Editing a nanobody against a Selenomonas ruminantium protein

The starting design is a nanobody that sits across helices and loops of a putative phage related protein from Selenomonas ruminantium. All structures and binding effects here are computed, not measured.

Target sequence: MQYQNRWHREHRRVNLKPVHDRIRQLRLGLMLHSYIYYKLGKSIISDAKWDDRARELVRLQKKFPSVAKKVRFAKLYQDFDGSTGFHLAGEVDAAMIRKAHFLLAIEKEFSK

Starting nanobody: EVQLVESGGGLVQTGDSLRLSCAASGSLFDVREMAWFRQAPGKQRELVARVLKSGYLYYADFAKVRFTISRDTAKQTVYLQMSSLRPEDTAVYYCAVSAGGEEYWGQGTQVTVSS

Co-folded model of the target and the binder:
Amino acid sequence: MQYQNRWHREHRRVNLKPVHDRIRQLRLGLMLHSYIYYKLGKSIISDAKWDDRARELVRLQKKFPSVAKKVRFAKLYQDFDGSTGFHLAGEVDAAMIRKAHFLLAIEKEFSK
Amino acid sequence: EVQLVESGGGLVQTGDSLRLSCAASGSLFDVREMAWFRQAPGKQRELVARVLKSGYLYYADFAKVRFTISRDTAKQTVYLQMSSLRPEDTAVYYCAVSAGGEEYWGQGTQVTVSS
């Protein structure tokens, strides 16, 4: 009893930070690339890659709903089913807008 | 002002086919996406299908087998061919277009499928 309690305390730490960080990364990226596509009329990642990332986010939000509620933009993504980023493009902030233009400048440089 | 006009809805029977059309009334600049959504009574609006500027297609799971989205970019028109219609396909169908950083929606066309 006492021996078993000590063992469980030492091994029962579940680290959800990687899940938290991945959900955050996916949410920000989907918003960023939706802004680039719909508002700026450009494309950095393929349509298929955007779709794959959207599907991954939906799976993670279903698997870890308590984590998803705590990550930034939870309200924006609460009904997100991965089908479209149409509504995401208008929700970017000034920092994301600056990053979008930076990524486009880098992409243009490497495309000649 | 550009307006989207849907047509082709109506009352049909289970197993029938319908073809929906949606055309822009004016010139659209830089069309990035054309799409069909639907909304059944008491339900949230849901994506049916979309086509991106590249030609990339997306279908909702319920639509993959029975529905086909297509477009005529010269006519600024998007189509939805619906086959093997079922009562659960009963909804108002909306077209949507993203162009020039703007979002356009049609007024919707009713599709009713009787058993």

Numbering is sequential along each chain, not an antibody scheme. In the first binding loop, CDR1, Arg32 and Glu33 meet target Tyr37, Tyr38 and Gly41. CDR2 spans target Tyr37, the acidic Asp47 and Asp51, and the loop around Ser83. CDR3 lies against target Tyr38, Lys39 and Phe86. Every edit is made to the incumbent, the best nanobody so far.

1. Is serine 54 to arginine a favourable edit? It is predicted to be neutral, so the incumbent stays. Serine's hydrogen bond to target Asp47 goes and arginine finds no steady partner, but binder Arg50 gains a salt bridge to target Asp51, which may compensate.

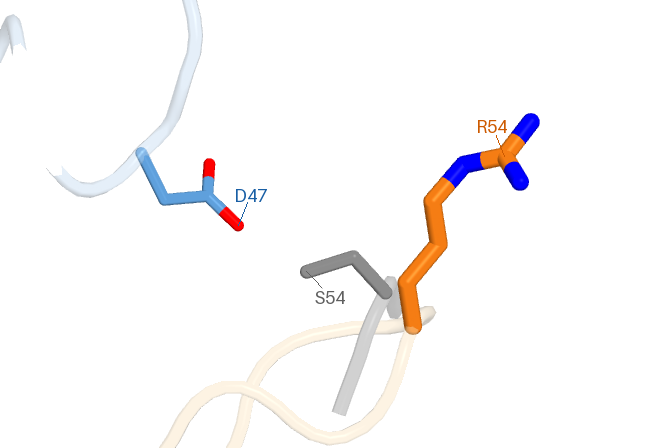
Serine 54 to arginine beside target Asp47, with the old side chain gray, the new orange and the target blue. Each close-up shows one of several predicted models, with close polar atoms joined by dashes; the text goes by what most predictions agree on, which may be fewer bonds.

2. What would you expect aspartate 30 to histidine, arginine 32 to tryptophan and glutamate 33 to tyrosine to do to binding? Probably weaken it, and the edits are dropped. The original residues touch target Tyr37, Tyr38 and Gly41, whereas the variant cannot be placed reliably. No single edit can be blamed.

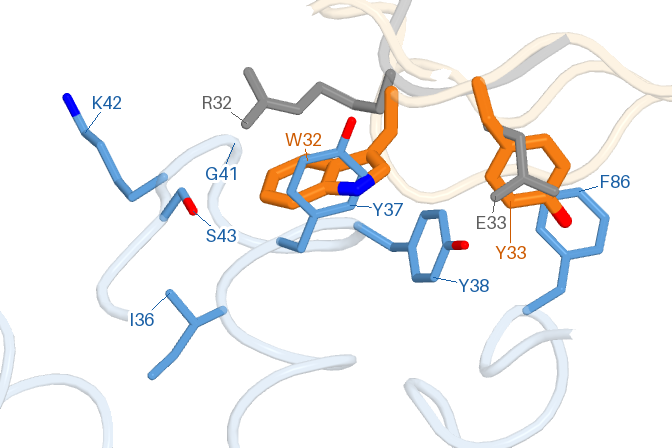
Arginine 32 to tryptophan and glutamate 33 to tyrosine, overlaid on the earlier pose near target Tyr37, Tyr38 and Gly41.

3. If we introduce arginine 32 to tyrosine, glutamate 33 to phenylalanine and tyrosine 56 to tryptophan, should the binder improve? No, expect a steep decline; the incumbent stands. The replaced residues hydrogen-bond to target Tyr37, Gly41, Tyr38 and Asp51. Disturbing that polar network may be the cost, though the variant's position is uncertain.

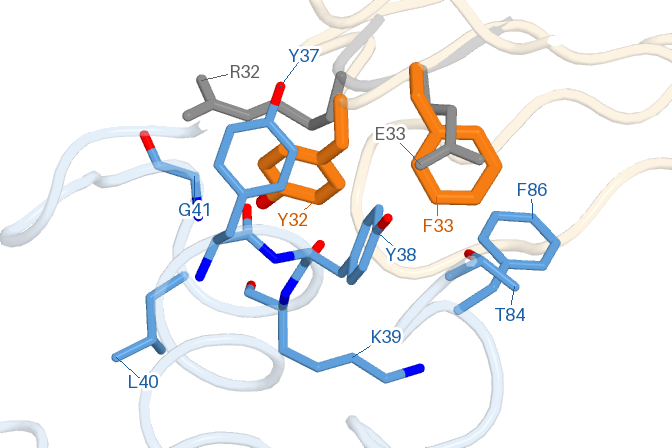
Arginine 32 to tyrosine and glutamate 33 to phenylalanine, overlaid on the earlier pose near target Tyr37, Tyr38 and Phe86.

4. Are serine 54 to arginine, serine 98 to alanine and glutamate 103 to arginine favourable together? Yes, the predicted gain is large, and this becomes the incumbent. Arg54 only grazes target Asp47, Ala98 keeps serine's contacts with target Tyr38 and Phe86, and Arg103 stays against target Phe86 while adding a hydrogen bond to Thr84. Binder Glu33 also bonds to that threonine and binder Arg32 reaches target Tyr38, while binder Arg50 and Trp105 lose packing. Alanine may suit its aromatic neighbours, and added positive charge this acidic site, but the credit cannot be divided.

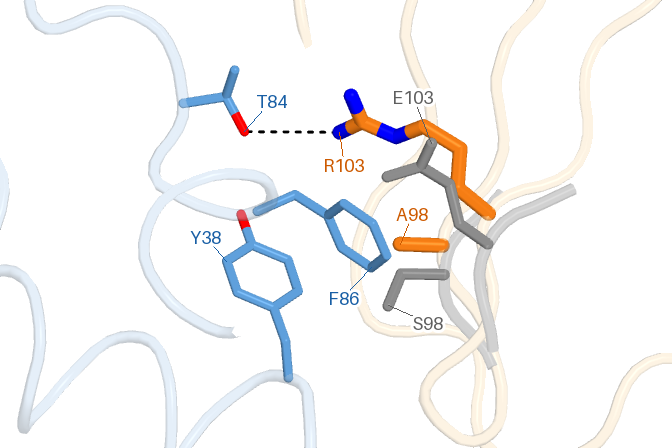
Serine 98 to alanine and glutamate 103 to arginine, with target Tyr38, Thr84 and Phe86.

5. How should leucine 52 to arginine, alanine 99 to proline and arginine 103 to glutamate affect binding? They are expected to weaken it greatly and are discarded. In the incumbent, Leu52 rests on target Tyr37 and Asp47, Arg103 meets target Thr84 and Phe86, and Ala99 has no stable partner. The variant has no trustworthy placement, leaving the cause open.

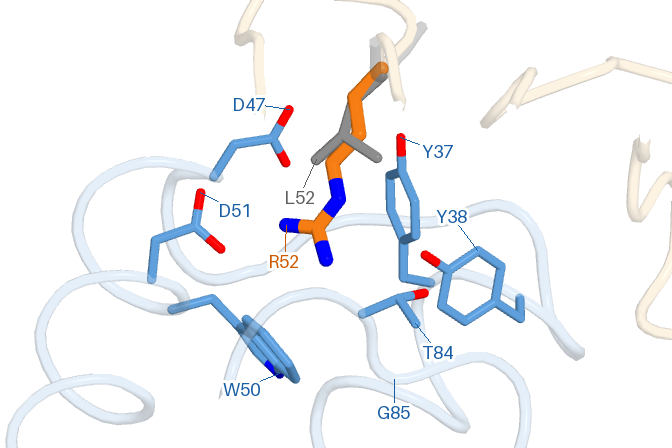
Leucine 52 to arginine among target Tyr37, Asp47, Trp50 and Asp51.

6. Should arginine 32 to tyrosine alone improve the binder? No, expect a large decline, so arginine stays. It lies along target Tyr37, Tyr38 and Gly41 and hydrogen-bonds to the glycine's backbone. Tyrosine yields no dependable pose, perhaps because a rigid ring cannot copy arginine's flexible reach.

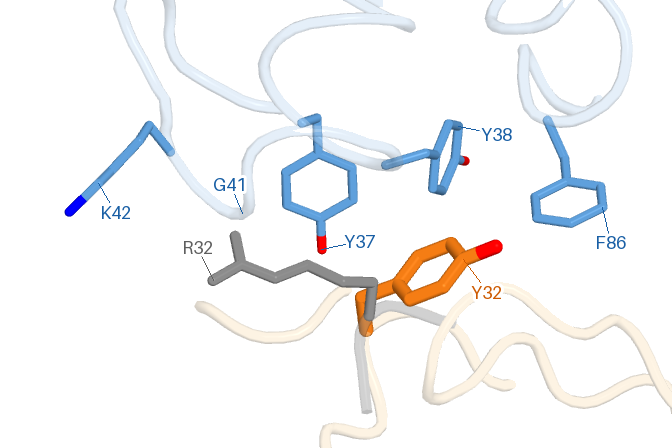
Arginine 32 to tyrosine near target Tyr37, Tyr38 and Gly41.

7. Could you say whether leucine 52 to phenylalanine is favourable? It is predicted to be strongly unfavourable and is not kept. Both side chains touch target Tyr37 and Asp47, so the ring adds no partner. Binder Leu47 leaves target Ser83, and at target Thr84, binder Arg103 loses its hydrogen bond while binder Arg50 gains packing. These shifts hardly explain so large a loss.

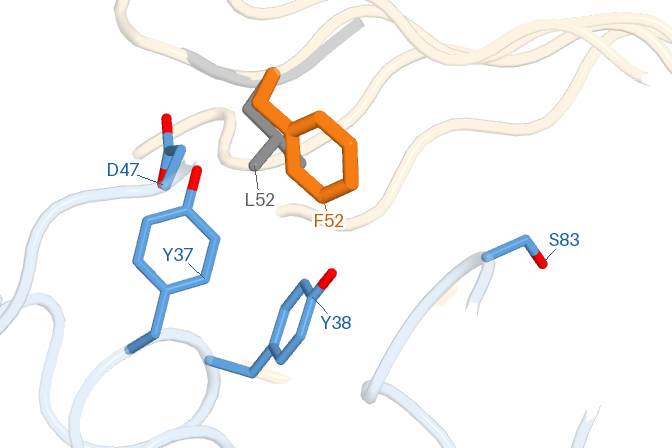
Leucine 52 to phenylalanine with target Tyr37, Tyr38, Asp47 and Ser83.

8. What, if anything, should glutamate 33 to leucine do to binding? Expect it to weaken sharply; glutamate remains. Leucine packs against target Tyr38 and Phe86 but cannot make glutamate's hydrogen bonds to target Tyr38 and Thr84. New contacts elsewhere, including binder Ala96 against target Phe86, apparently do not repay them.

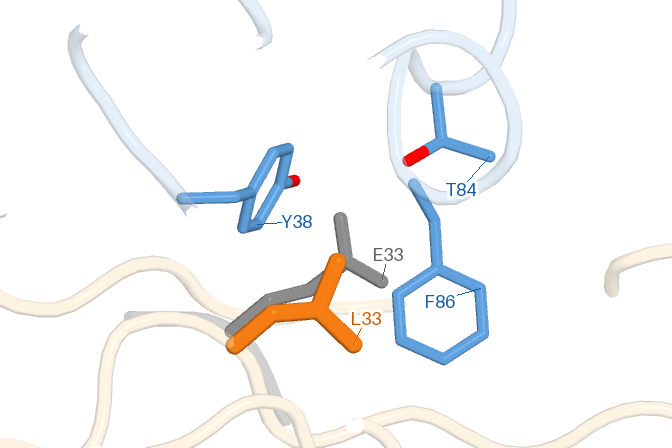
Glutamate 33 to leucine beside target Tyr38, Thr84 and Phe86.

9. If we change leucine 52 to tryptophan, should the binder improve? Yes, improvement is expected, and the edit is carried forward. Tryptophan retains target Tyr37 and Asp47, reaches target Trp50 and hydrogen-bonds to target Tyr38. Its broad ring and NH donor, a combination that leucine and phenylalanine lack, plausibly outweigh the lost bond between binder Arg103 and target Thr84.

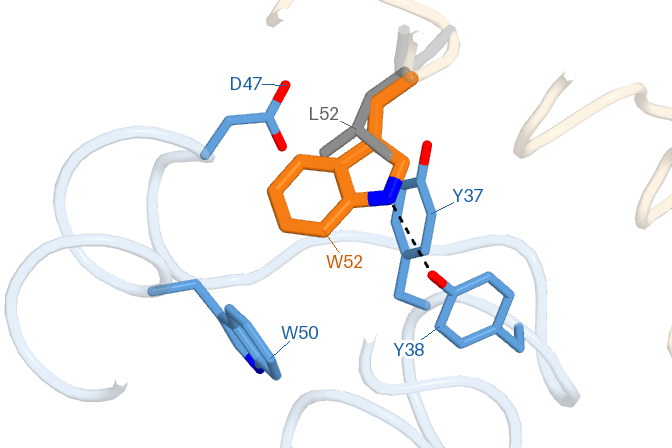
Leucine 52 to tryptophan among target Tyr37, Tyr38, Asp47 and Trp50.

10. Is tyrosine 58 to leucine favourable for binding? No, it is predicted to be unfavourable, and tyrosine stays. Either residue contacts target Ser83, and binder Arg103 even regains its bond to target Thr84, so the contacts do not explain the decline.

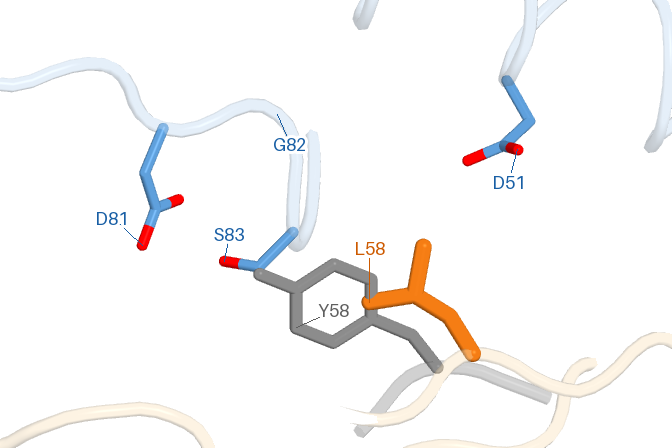
Tyrosine 58 to leucine near target Asp81, Gly82 and Ser83.

11. What would you expect from arginine 50 to leucine? Much weaker predicted binding, leaving the incumbent unchanged. Arginine hydrogen-bonds to the backbone of target Ser83, which leucine's side chain cannot do. Losing that anchor may be why no convincing pose emerges.

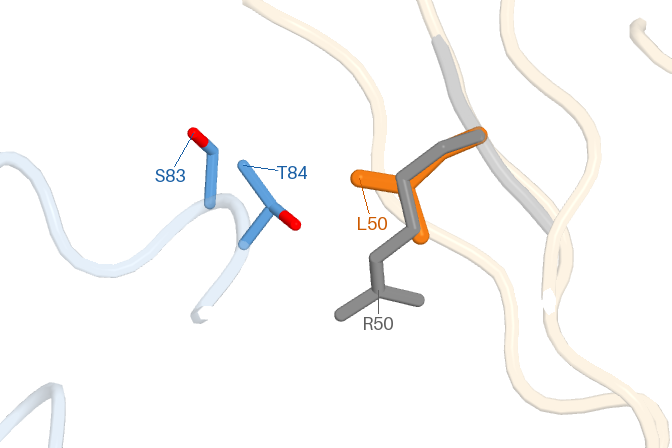
Arginine 50 to leucine, overlaid on the earlier pose beside target Ser83 and Thr84.

12. Should arginine 32 to leucine, tyrosine 56 to arginine and arginine 103 to tryptophan bring improvement? No, expect a severe decline; none is kept. The original residues engage target Tyr37, Asp51 and Phe86 respectively, among others, so all three binding loops are disturbed at once. The variant's placement is unreliable, and the effects cannot be separated.

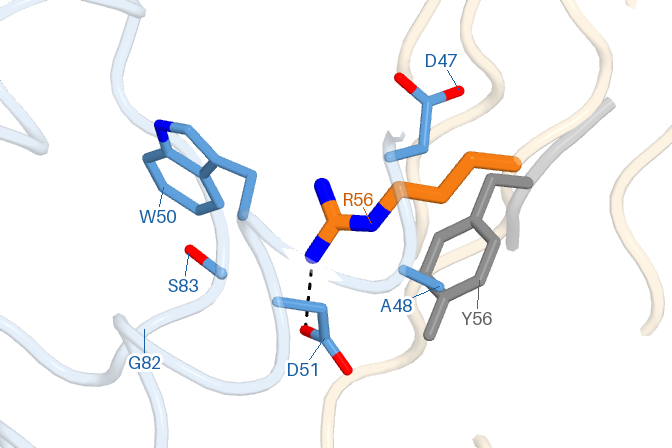
Tyrosine 56 to arginine near target Asp47, Ala48 and Asp51.

13. Would you call tryptophan 52 to alanine favourable? No, it is computed to be highly unfavourable, so tryptophan stays. Alanine merely brushes target Tyr37 and Asp47, giving up the contacts with Trp50 and Tyr38, and binder Glu33 loses its bond to target Thr84. A methyl group probably leaves this space underfilled.

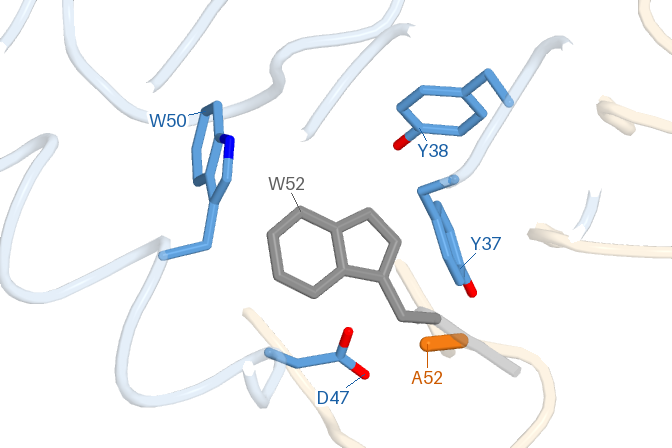
Tryptophan 52 to alanine with target Tyr37, Tyr38, Asp47 and Trp50.

14. What is tyrosine 56 to serine likely to do to binding? It is predicted to strengthen it, giving a new incumbent. Serine gives up target Ala48 but still touches Asp47 and hydrogen-bonds to Asp51. That aspartate also gains a salt bridge from binder Arg50 and packing from binder Trp52, suggesting that the smaller side chain lets its neighbours approach.

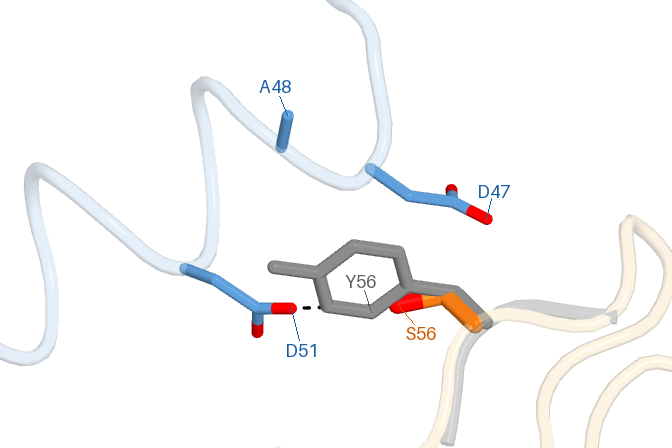
Tyrosine 56 to serine beside target Asp47, Ala48 and Asp51.

15. If we introduce tryptophan 52 to arginine, should we expect a gain? No, expect a large loss; the incumbent holds. Arginine still lies against target Tyr37, Asp47 and Trp50 and forms a salt bridge with Asp51, but the hydrogen bond to target Tyr38 disappears. Charge pairing seems a poor substitute for tryptophan's shape and donor position.

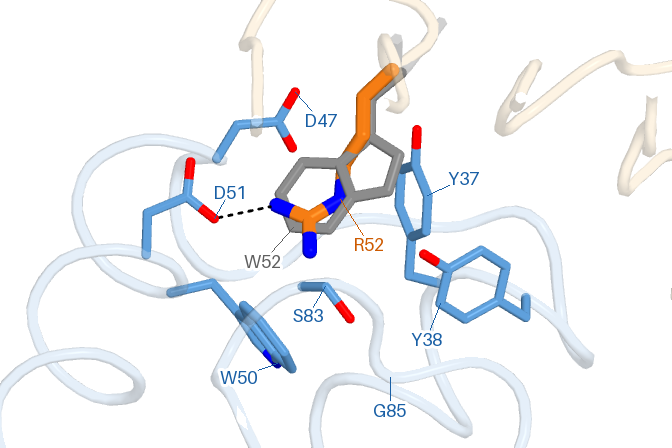
Tryptophan 52 to arginine among target Tyr37, Tyr38, Asp47, Trp50 and Asp51.

16. Are aspartate 30 to lysine, glutamate 102 to isoleucine and arginine 103 to lysine a favourable set? No, they are predicted to be very unfavourable and are dropped. Position 30 loses a faint contact with target Gly41, positions 102 and 103 meet target Phe86 much as before, and binder Leu47 leaves target Ser83. These modest differences identify no clear cause.

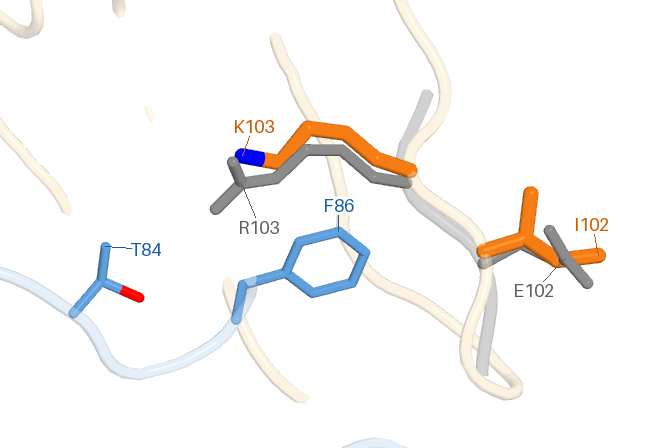
Arginine 103 to lysine and glutamate 102 to isoleucine near target Thr84 and Phe86.

17. How would you expect glutamate 102 to glycine to affect binding? The prediction is weaker binding, so glutamate is retained. Both residues only skim target Phe86, and the contacts offer no explanation, although glycine might loosen the loop.

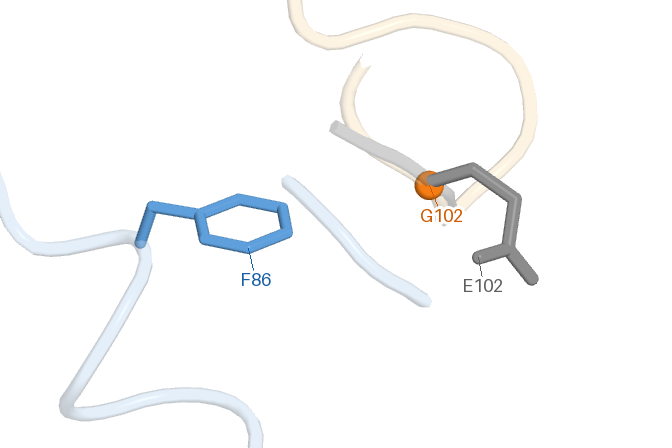
Glutamate 102 to glycine beside target Phe86.

The best design overall comes from trial 14: EVQLVESGGGLVQTGDSLRLSCAASGSLFDVREMAWFRQAPGKQRELVARVWKRGSLYYADFAKVRFTISRDTAKQTVYLQMSSLRPEDTAVYYCAVAAGGERYWGQGTQVTVSS

It carries Trp52, Arg54, Ser56, Ala98 and Arg103, has a confidently modelled interface, and is predicted to bind far better than the start.

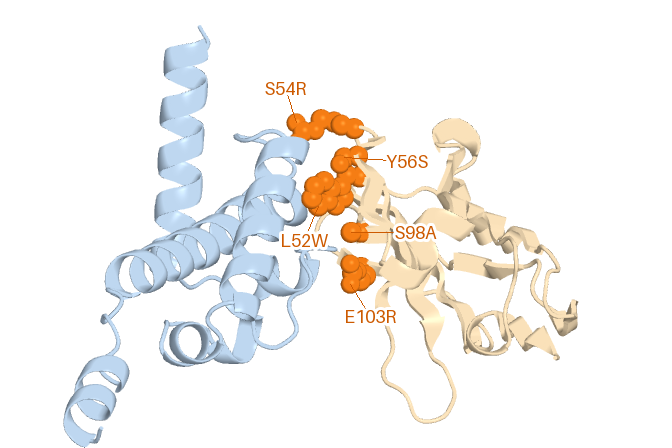
The final complex, with the target pale blue, the binder pale orange and side chains that differ from the start as orange spheres.

The predictions favour tryptophan at binder position 52, covering target Tyr37, Asp47, Trp50 and Asp51 and hydrogen-bonding to Tyr38. Around the two aspartates, they favour a small hydroxyl residue at binder position 56. In the final model, binder Arg50 pairs with target Asp51 and binder Arg54 with target Asp47, although Arg54 alone is neutral.

They also favour keeping the binder's polar anchors: Arg32 for the backbone of target Gly41, Glu33 for target Tyr38 and Thr84, and Arg50 and Tyr58 for the target loop from Asp81 to Ser83. Binder Ala98 and Arg103 cover target Phe86, though their support comes only from combined edits.

The edits to avoid, by prediction, are leucine at binder positions 33, 50 or 58, tyrosine at 32, glycine at 102, and phenylalanine, alanine or arginine at 52.